# Reading a minibinder's interface with a DUF3037 protein

An arginine on a helix marks the site studied here on the target, a DUF3037 domain-containing protein from Actinomycetes. Beside it lies a tryptophan, and the site extends over nearby loops and strands. The starting design, an 89-residue minibinder, faces this surface with its second and third helices.

Target sequence: MKIPYEYAVIQAVPRIERGELINVGVVLYCQRQDFLDARTHLDPDRLRALDPAADVPAIGAALAAWGRTCAGGGPSAGMKLGERFRWLVAPRSTILRAGPVHMGLAEDPAAELERLADLLVR

Starting binder sequence: NYNFDPDGMIREADEGMATAKKIGRATDSWELQFLADNVIDAGDNLKREANRIKNEGSDDEAKEALNFAQADFRLQFQRMMNEAIRLAQ

Predicted complex (target, then binder):
Amino acid sequence: MKIPYEYAVIQAVPRIERGELINVGVVLYCQRQDFLDARTHLDPDRLRALDPAADVPAIGAALAAWGRTCAGGGPSAGMKLGERFRWLVAPRSTILRAGPVHMGLAEDPAAELERLADLLVR
Amino acid sequence: NYNFDPDGMIREADEGMATAKKIGRATDSWELQFLADNVIDAGDNLKREANRIKNEGSDDEAKEALNFAQADFRLQFQRMMNEAIRLAQ
Repeated sequence: MKIPYEYAVIQAVPRIERGELINVGVVLYCQRQDFLDARTHLDPDRLRALDPAADVPAIGAALAAWGRTCAGGGPSAGMKLGERFRWLVAPRSTILRAGPVHMGLAEDPAAELERLADLLVR
Repeated sequence: NYNFDPDGMIREADEGMATAKKIGRATDSWELQFLADNVIDAGDNLKREANRIKNEGSDDEAKEALNFAQADFRLQFQRMMNEAIRLAQ
């Protein structure tokens, strides 16, 4: 049985003034399965192609915080999962940010997250 | 933001949630039903944050949380209305 979910691509914009971006992850929320998780993939070569001076370790550390936030760590601790997802994907002008939020249907949110990561990021 | 008005935000949430409930009951679209549910959830969150300020006081963190809840509610309401308009075309 397919159930509704929301997802957003996590984007890295190493030079904010240029607005160039690469996809570095997916965050997915499914209320009916109480599911919030992310998959991330940071390719240093892609990042440095946009900004040769990019601080890859710092961006990688910041990206890892998205996974911890999904698990309940960080500034969103104490929020319900849906609030946490909406906090993560709120529009921002930061180096790491979410793209637009999309809706879909899936039988298994974890499998859908992996599929979207393979399709959109890796 | 001049008028930090928790009671006004509660009224805003109640009105938007009522609209979302009507839309959700009237449509066969799973997308529109899902977006209406998001408005209702965001409205509940906004009311919770507004009531927290009224009952517990308004430090900077509480004001920030309330402002975020209002922005989120308005965004979800706009998403719902955009989809409703798309389906009417």

Every structure and change in binding here comes from a computer prediction, and none is measured. Each mutant carries one substitution in the binder and is compared with the running best, which is initially the starting design.

## 1. p.Asp72Thr

Should p.Asp72Thr go into an affinity-maturation round?

Result: No; it is predicted to undermine binding severely. Asp72, on binder helix 3, lies against target Arg86 and forms a salt bridge with it. With threonine there, the binder cannot be placed reliably. A neutral side chain cannot balance the arginine's charge, which is a likely cause.

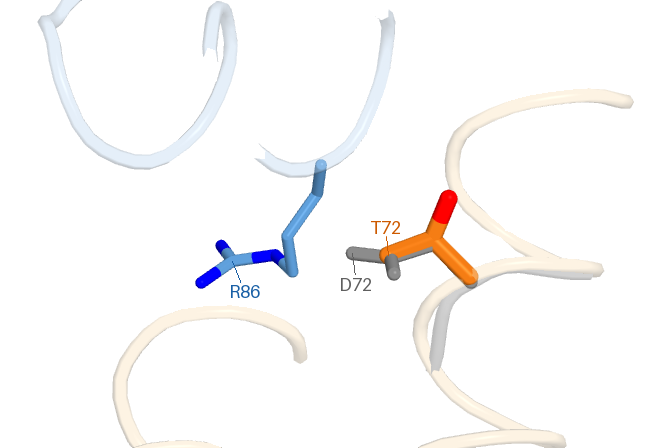
p.Asp72Thr laid onto the earlier pose, with the old side chain gray, the new one orange and target Arg86 blue. In every panel, a dashed line is a polar contact in that particular model; the text counts only contacts that most of the models share.

## 2. p.Asn38Thr

Would the p.Asn38Thr mutant bind better or worse than the running best?

Result: Better, according to the prediction. On binder helix 2, Asn38 hydrogen-bonds to target Glu6, whereas Thr38 rests against target Arg86. Threonine's methyl group may suit the arginine's hydrocarbon stem well enough to outweigh the lost bond. This mutant becomes the running best.

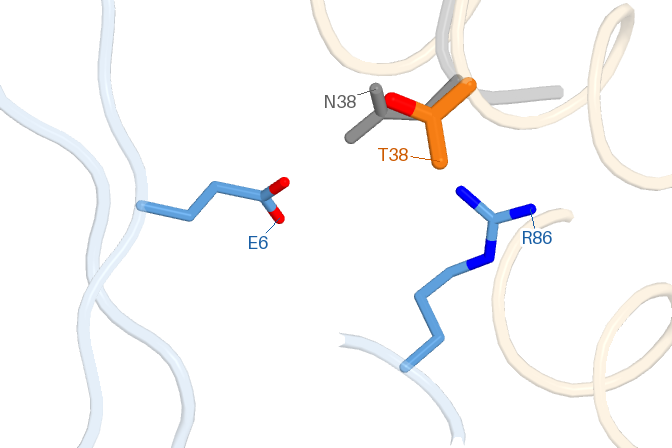
p.Asn38Thr with target Glu6 and Arg86.

## 3. p.Glu31Leu

Can you tell whether p.Glu31Leu loses or gains affinity relative to the running best?

Result: It loses a great deal of predicted affinity. Glu31, on binder helix 2, touches target Met103. Leucine might seem a natural partner for methionine, yet the mutant has no dependable docking arrangement. The original contact does not explain so large a loss.

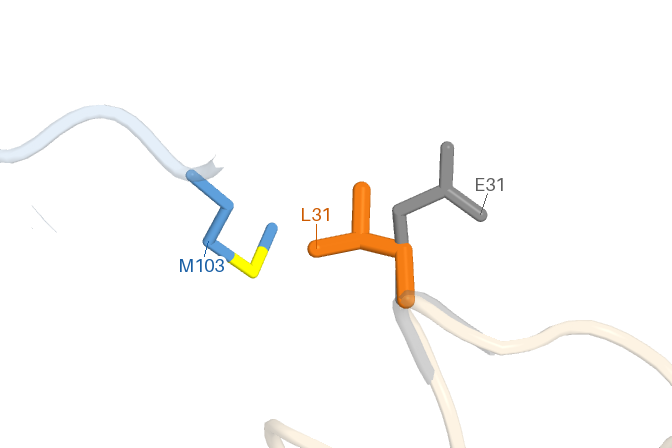
p.Glu31Leu laid onto the earlier pose, with target Met103.

## 4. p.Gln76Val

Would p.Gln76Val be likely to compromise the binder's hold on the target?

Result: Yes; the modelled hold is far weaker. Gln76, on binder helix 3, leans on target Arg86. The mutant docks differently, with Val76 meeting target Ile16 instead. Short, branched valine may lack the reach to support the original arrangement.

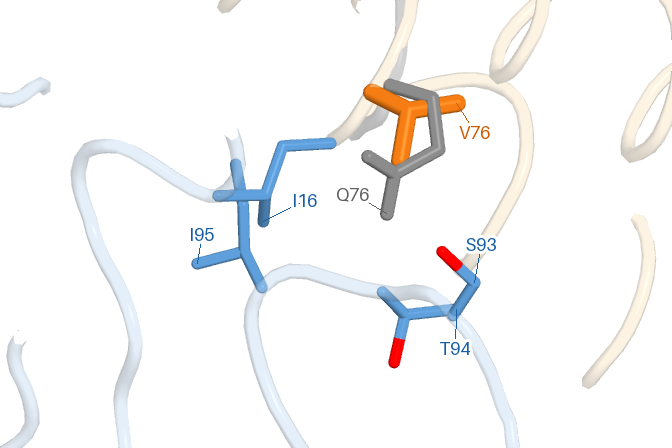
p.Gln76Val with the old binder laid onto the new pose, near target Ile16, Ser93, Thr94 and Ile95.

## 5. p.Arg79Phe

True or false: relative to the running best, p.Arg79Phe would favor binding?

Result: False; it is expected to disfavor binding strongly. Arg79, on binder helix 3, forms a salt bridge with Glu6 on a target strand. The mutant yields no trustworthy placement, plausibly because phenylalanine offers the glutamate no opposite charge.

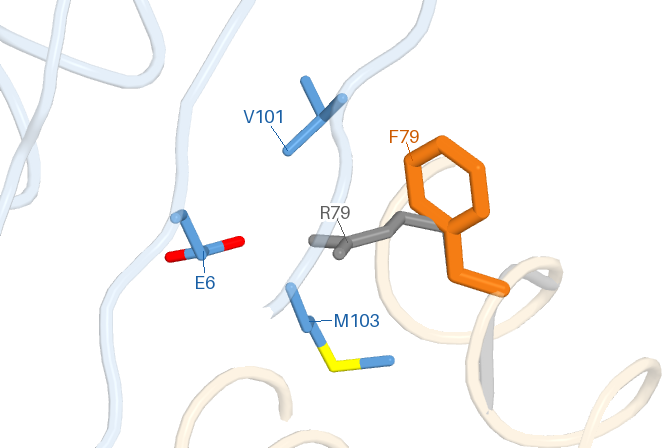
p.Arg79Phe laid onto the earlier pose, with target Glu6, Val101 and Met103.

## 6. p.Ala65Phe

Does p.Ala65Phe belong in an affinity-maturation round?

Result: Yes; it boosts predicted binding. Ala65, on binder helix 3, has no consistent partner, but Phe65 reaches Met79 in a target loop. Aromatic rings sit well against methionine, and this contact seems to outweigh a lost hydrogen bond between binder Asn45 and target Glu83. Phe65 joins Thr38 in the running best.

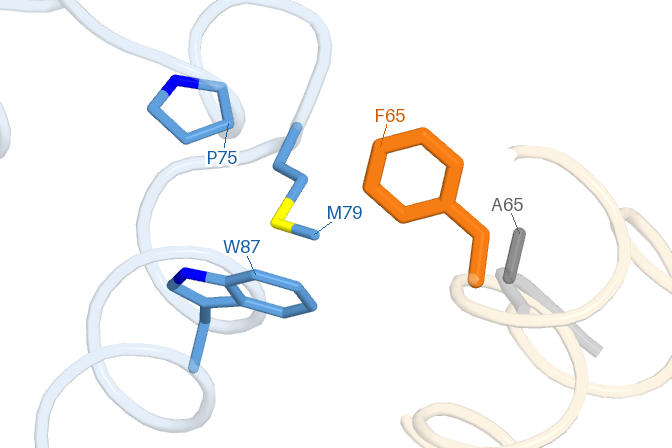
p.Ala65Phe with target Pro75, Met79 and Trp87.

## 7. p.Phe34His

Would the p.Phe34His mutant bind better or worse than the running best?

Result: Neither; computed binding is about the same. At this position on binder helix 2, both rings lie against target Pro4, Glu6 and Met103, so histidine appears to fill much the same role. The running best keeps Phe34.

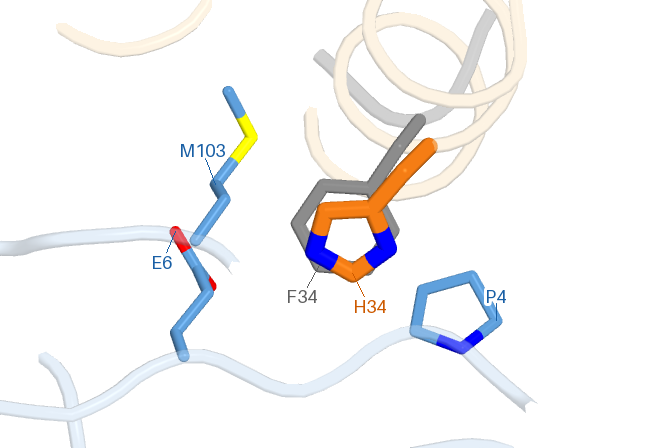
p.Phe34His with target Pro4, Glu6 and Met103.

## 8. p.Asn45Trp

Does the p.Asn45Trp mutant lose or gain affinity?

Result: Its predicted affinity falls sharply. Asn45, on binder helix 2, hydrogen-bonds to target Lys80 and touches Glu83. Tryptophan contacts target Met79 and Glu83 but lacks that bond. Binder Asp41 also loses its salt bridges to target Lys80 and Arg86, and binder Thr38 parts from Arg86.

New contacts, from binder Asp41 to target Gln31 and binder Phe68 to target Ala90, do not compensate. The bulky ring probably disturbs the surrounding polar network.

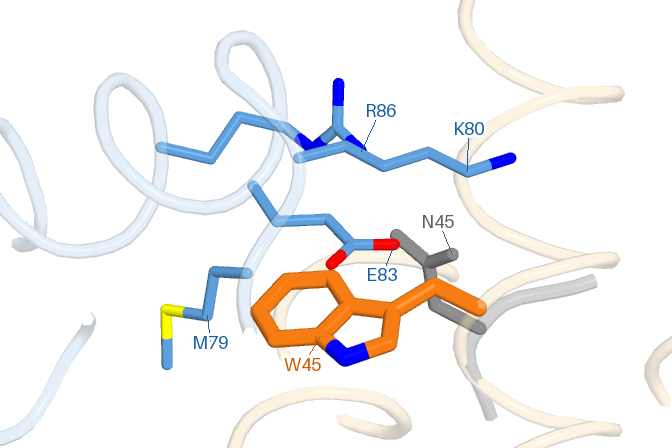
p.Asn45Trp with target Met79, Lys80, Glu83 and Arg86.

## 9. p.Phe68Leu

Is p.Phe68Leu likely to loosen the binder's hold?

Result: Yes, and by a lot in the prediction. Phe68, on binder helix 3, nestles against target Met79, Arg86 and Trp87. With leucine, the binder's position becomes uncertain. Hydrophobicity alone seems insufficient here, and the ring's broad, flat face may be what fits.

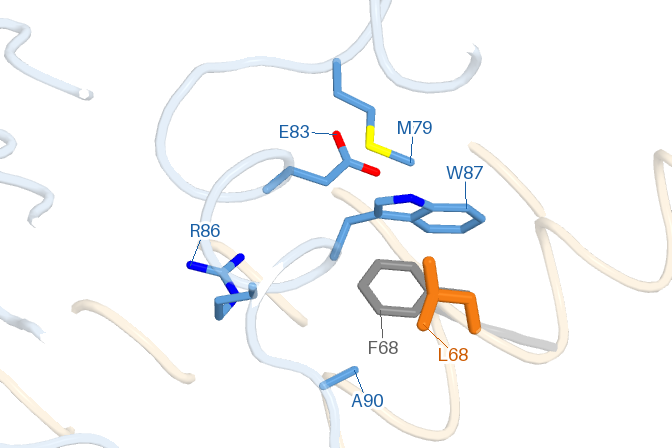
p.Phe68Leu laid onto the earlier pose, with target Met79, Glu83, Arg86, Trp87 and Ala90.

## 10. p.Glu49His

True or false: p.Glu49His would favor binding to the target?

Result: True; predicted binding improves. Glu49, on binder helix 2, puts a negative charge close to target Glu83. Histidine replaces that likely repulsion with a hydrogen bond, and binder Glu64 gains a contact with target Trp87. Any of these changes may contribute. His49 is carried forward.

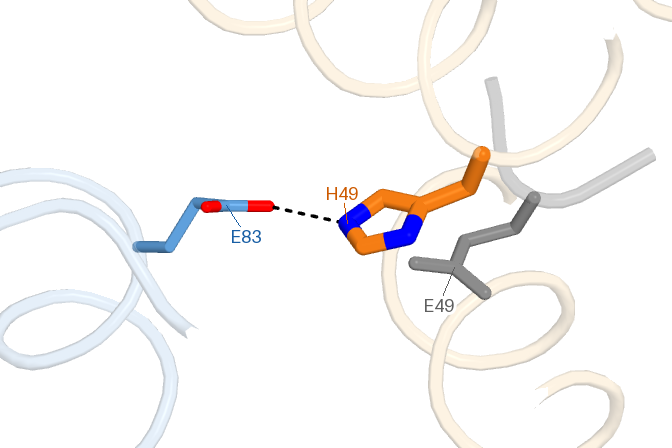
p.Glu49His with target Glu83.

## 11. p.Phe34His

With His49 now in the binder, should p.Phe34His go into an affinity-maturation round?

Result: Yes; here it is predicted to strengthen binding. His34 keeps phenylalanine's contacts with target Pro4, Glu6 and Met103, while farther along helix 2, binder Arg48 comes to rest against target Lys80. The local contacts do not explain the gain, but comparison with mutant 7 suggests that a substitution's value can depend on its background. His34 enters the running best.

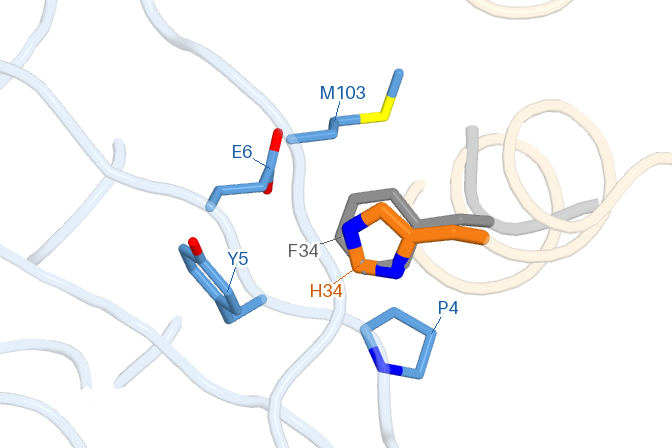
p.Phe34His with target Pro4, Tyr5, Glu6 and Met103.

## 12. p.Gln76Tyr

Would the p.Gln76Tyr mutant bind better or worse than the running best?

Result: Worse, as modelled. Tyrosine preserves glutamine's contact with target Arg86, but binder Arg79 loses its salt bridge to target Glu6, which gains a hydrogen bond with binder His34. The large ring may displace the nearby Arg79. Taken with valine's result, this suggests that position 76 suits a slender, flexible side chain.

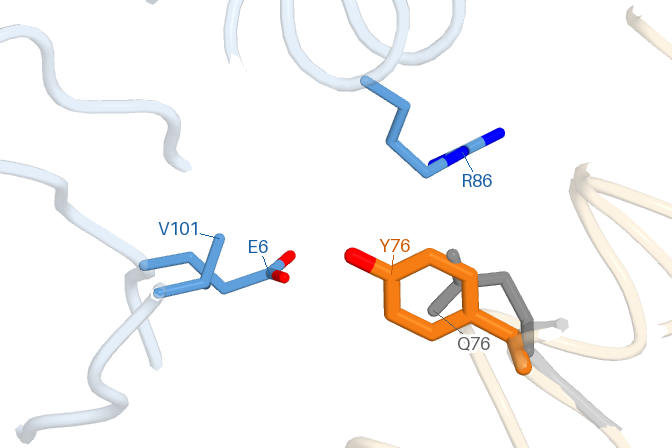
p.Gln76Tyr with target Glu6, Arg86 and Val101.

## 13. p.Ala42Met

Would you expect p.Ala42Met to lose or gain affinity?

Result: It loses heavily in computed affinity. On binder helix 2, alanine and methionine alike only graze target Arg86. In the mutant, however, binder Asp41 and Asp72 lose their salt bridges to that arginine, and binder Arg79 brings a like charge near it. Binder Arg48 also leaves target Lys80, although binder His34 gains a hydrogen bond to target Glu6. The longer side chain seems to upset the charge pairing around Arg86.

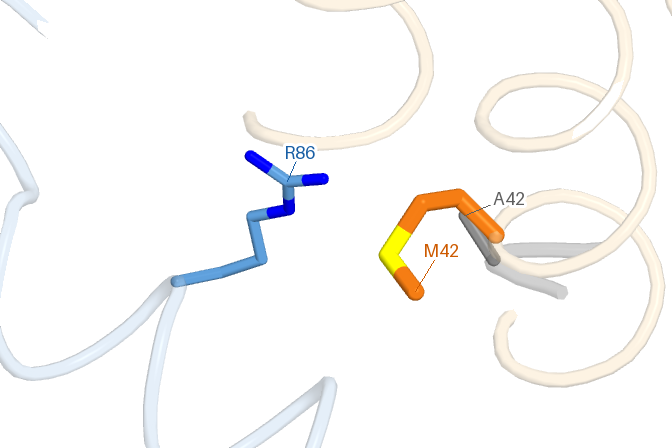
p.Ala42Met with target Arg86.

## 14. p.Trp30Ser

Would p.Trp30Ser compromise the binder's hold?

Result: Yes; the predicted hold weakens greatly. Trp30, on binder helix 2, spreads across Pro4, Met103, Gly104 and Leu105 on the target's strands. Serine merely brushes Pro4, probably leaving this largely nonpolar patch exposed. A salt bridge from binder Asp41 to target Lys80 and a contact from binder Phe65 to target Trp87 appear, without making up the difference.

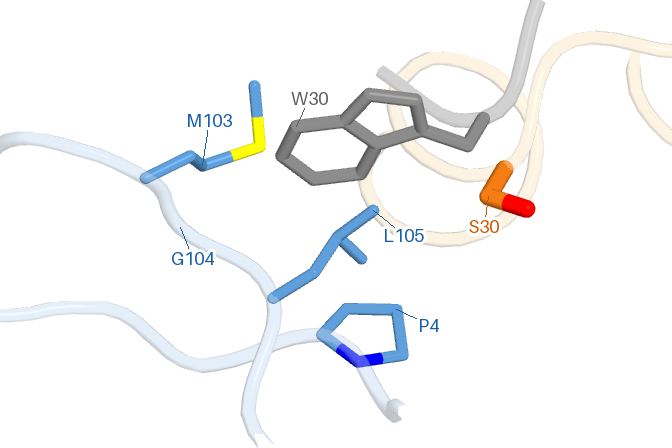
p.Trp30Ser with target Pro4, Met103, Gly104 and Leu105.

## 15. p.His49Tyr

True or false: relative to the running best, p.His49Tyr would favor binding?

Result: False; it is predicted to disfavor binding. Tyrosine still hydrogen-bonds to target Glu83 and also lies against it, but binder Arg48 loses touch with target Lys80. The hydrogen bond is apparently only part of the story, and the smaller histidine may leave its neighbor better placed.

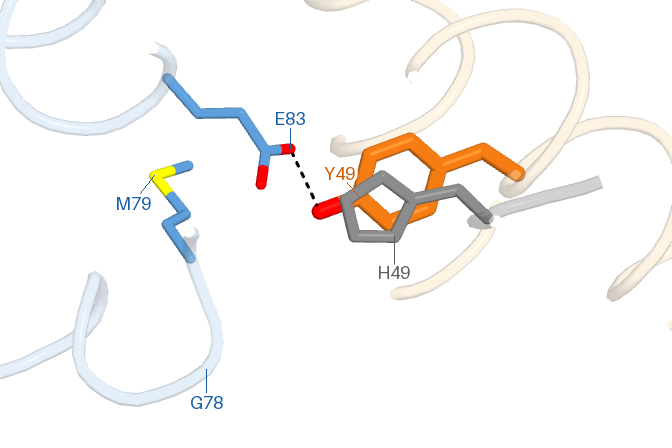
p.His49Tyr with target Gly78, Met79 and Glu83.

## 16. p.Arg79Phe

On the current running best, should p.Arg79Phe go into an affinity-maturation round?

Result: No; it undermines predicted binding. The salt bridge to target Glu6 disappears, and Phe79 finds no lasting partner. Binder His34 gains a hydrogen bond to Glu6, but as in mutant 12, this seems a poor replacement for the charge pair.

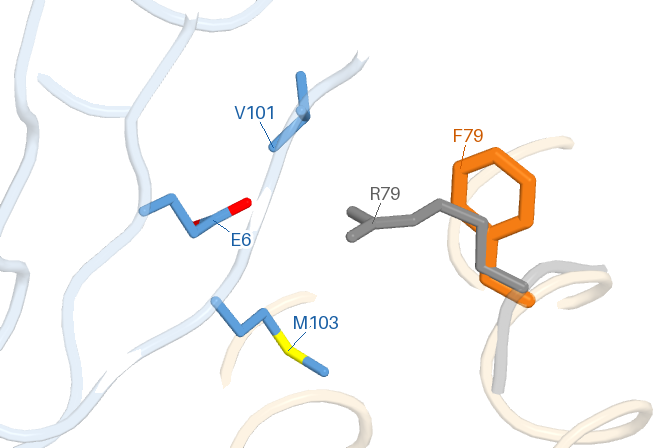
p.Arg79Phe with target Glu6, Val101 and Met103.

## 17. p.Phe68Glu

Would the p.Phe68Glu mutant bind better or worse than the running best?

Result: Far worse, by prediction. Binder Phe68 sits against target Arg86 and Trp87, whereas glutamate only skims Trp87 and forms no salt bridge with the arginine. As with leucine, the likely cost is the missing aromatic face.

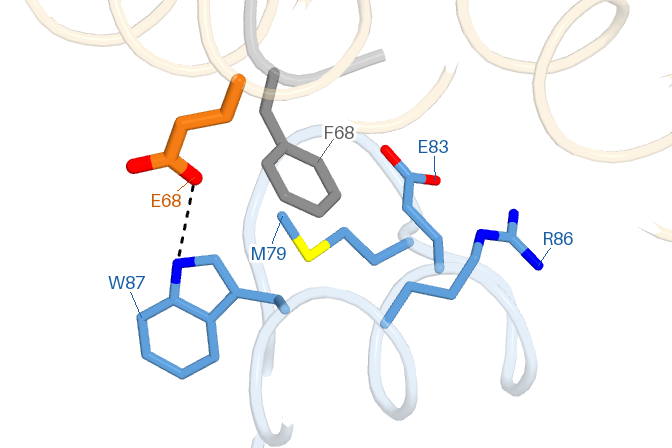
p.Phe68Glu with target Met79, Glu83, Arg86 and Trp87.

## What this target wants from a binder

The overall best is mutant 11, which combines p.Phe34His, p.Asn38Thr, p.Glu49His and p.Ala65Phe. Its predicted binding is far better than the starting design's, and its interface is modelled with confidence.

Final binder sequence: NYNFDPDGMIREADEGMATAKKIGRATDSWELQHLADTVIDAGDNLKRHANRIKNEGSDDEAKEFLNFAQADFRLQFQRMMNEAIRLAQ

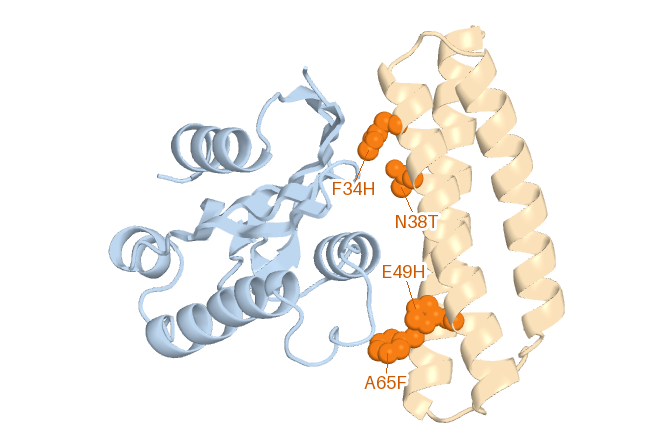
The final complex, with the target pale blue, the binder pale orange and the side chains that differ from the start as orange spheres.

The predictions favor a binder that surrounds target Arg86, with Asp41 and Asp72 supplying negative charge and Thr38, Phe68 and Gln76 fitting against it. They also favor a positive side chain at binder position 79 for target Glu6. Near target Lys80 and Glu83, the best design offers polar Asn45, Arg48 and His49, with histidine preferred to glutamate or tyrosine.

On the less polar surfaces, the predictions favor rings: binder Trp30 over the strand patch around target Met103, Phe68 against target Trp87, and Phe65 against target Met79. Binder Glu31, His34 and Leu35 also cover Met103, though histidine's advantage depends on the background.

The predictions argue against removing those rings, neutralizing binder positions 72 or 79, putting an acid at 49, or adding bulk at 42 or 45. Leucine at 31 and valine or tyrosine at 76 also fare poorly, so a more hydrophobic side chain is no guarantee of better predicted binding.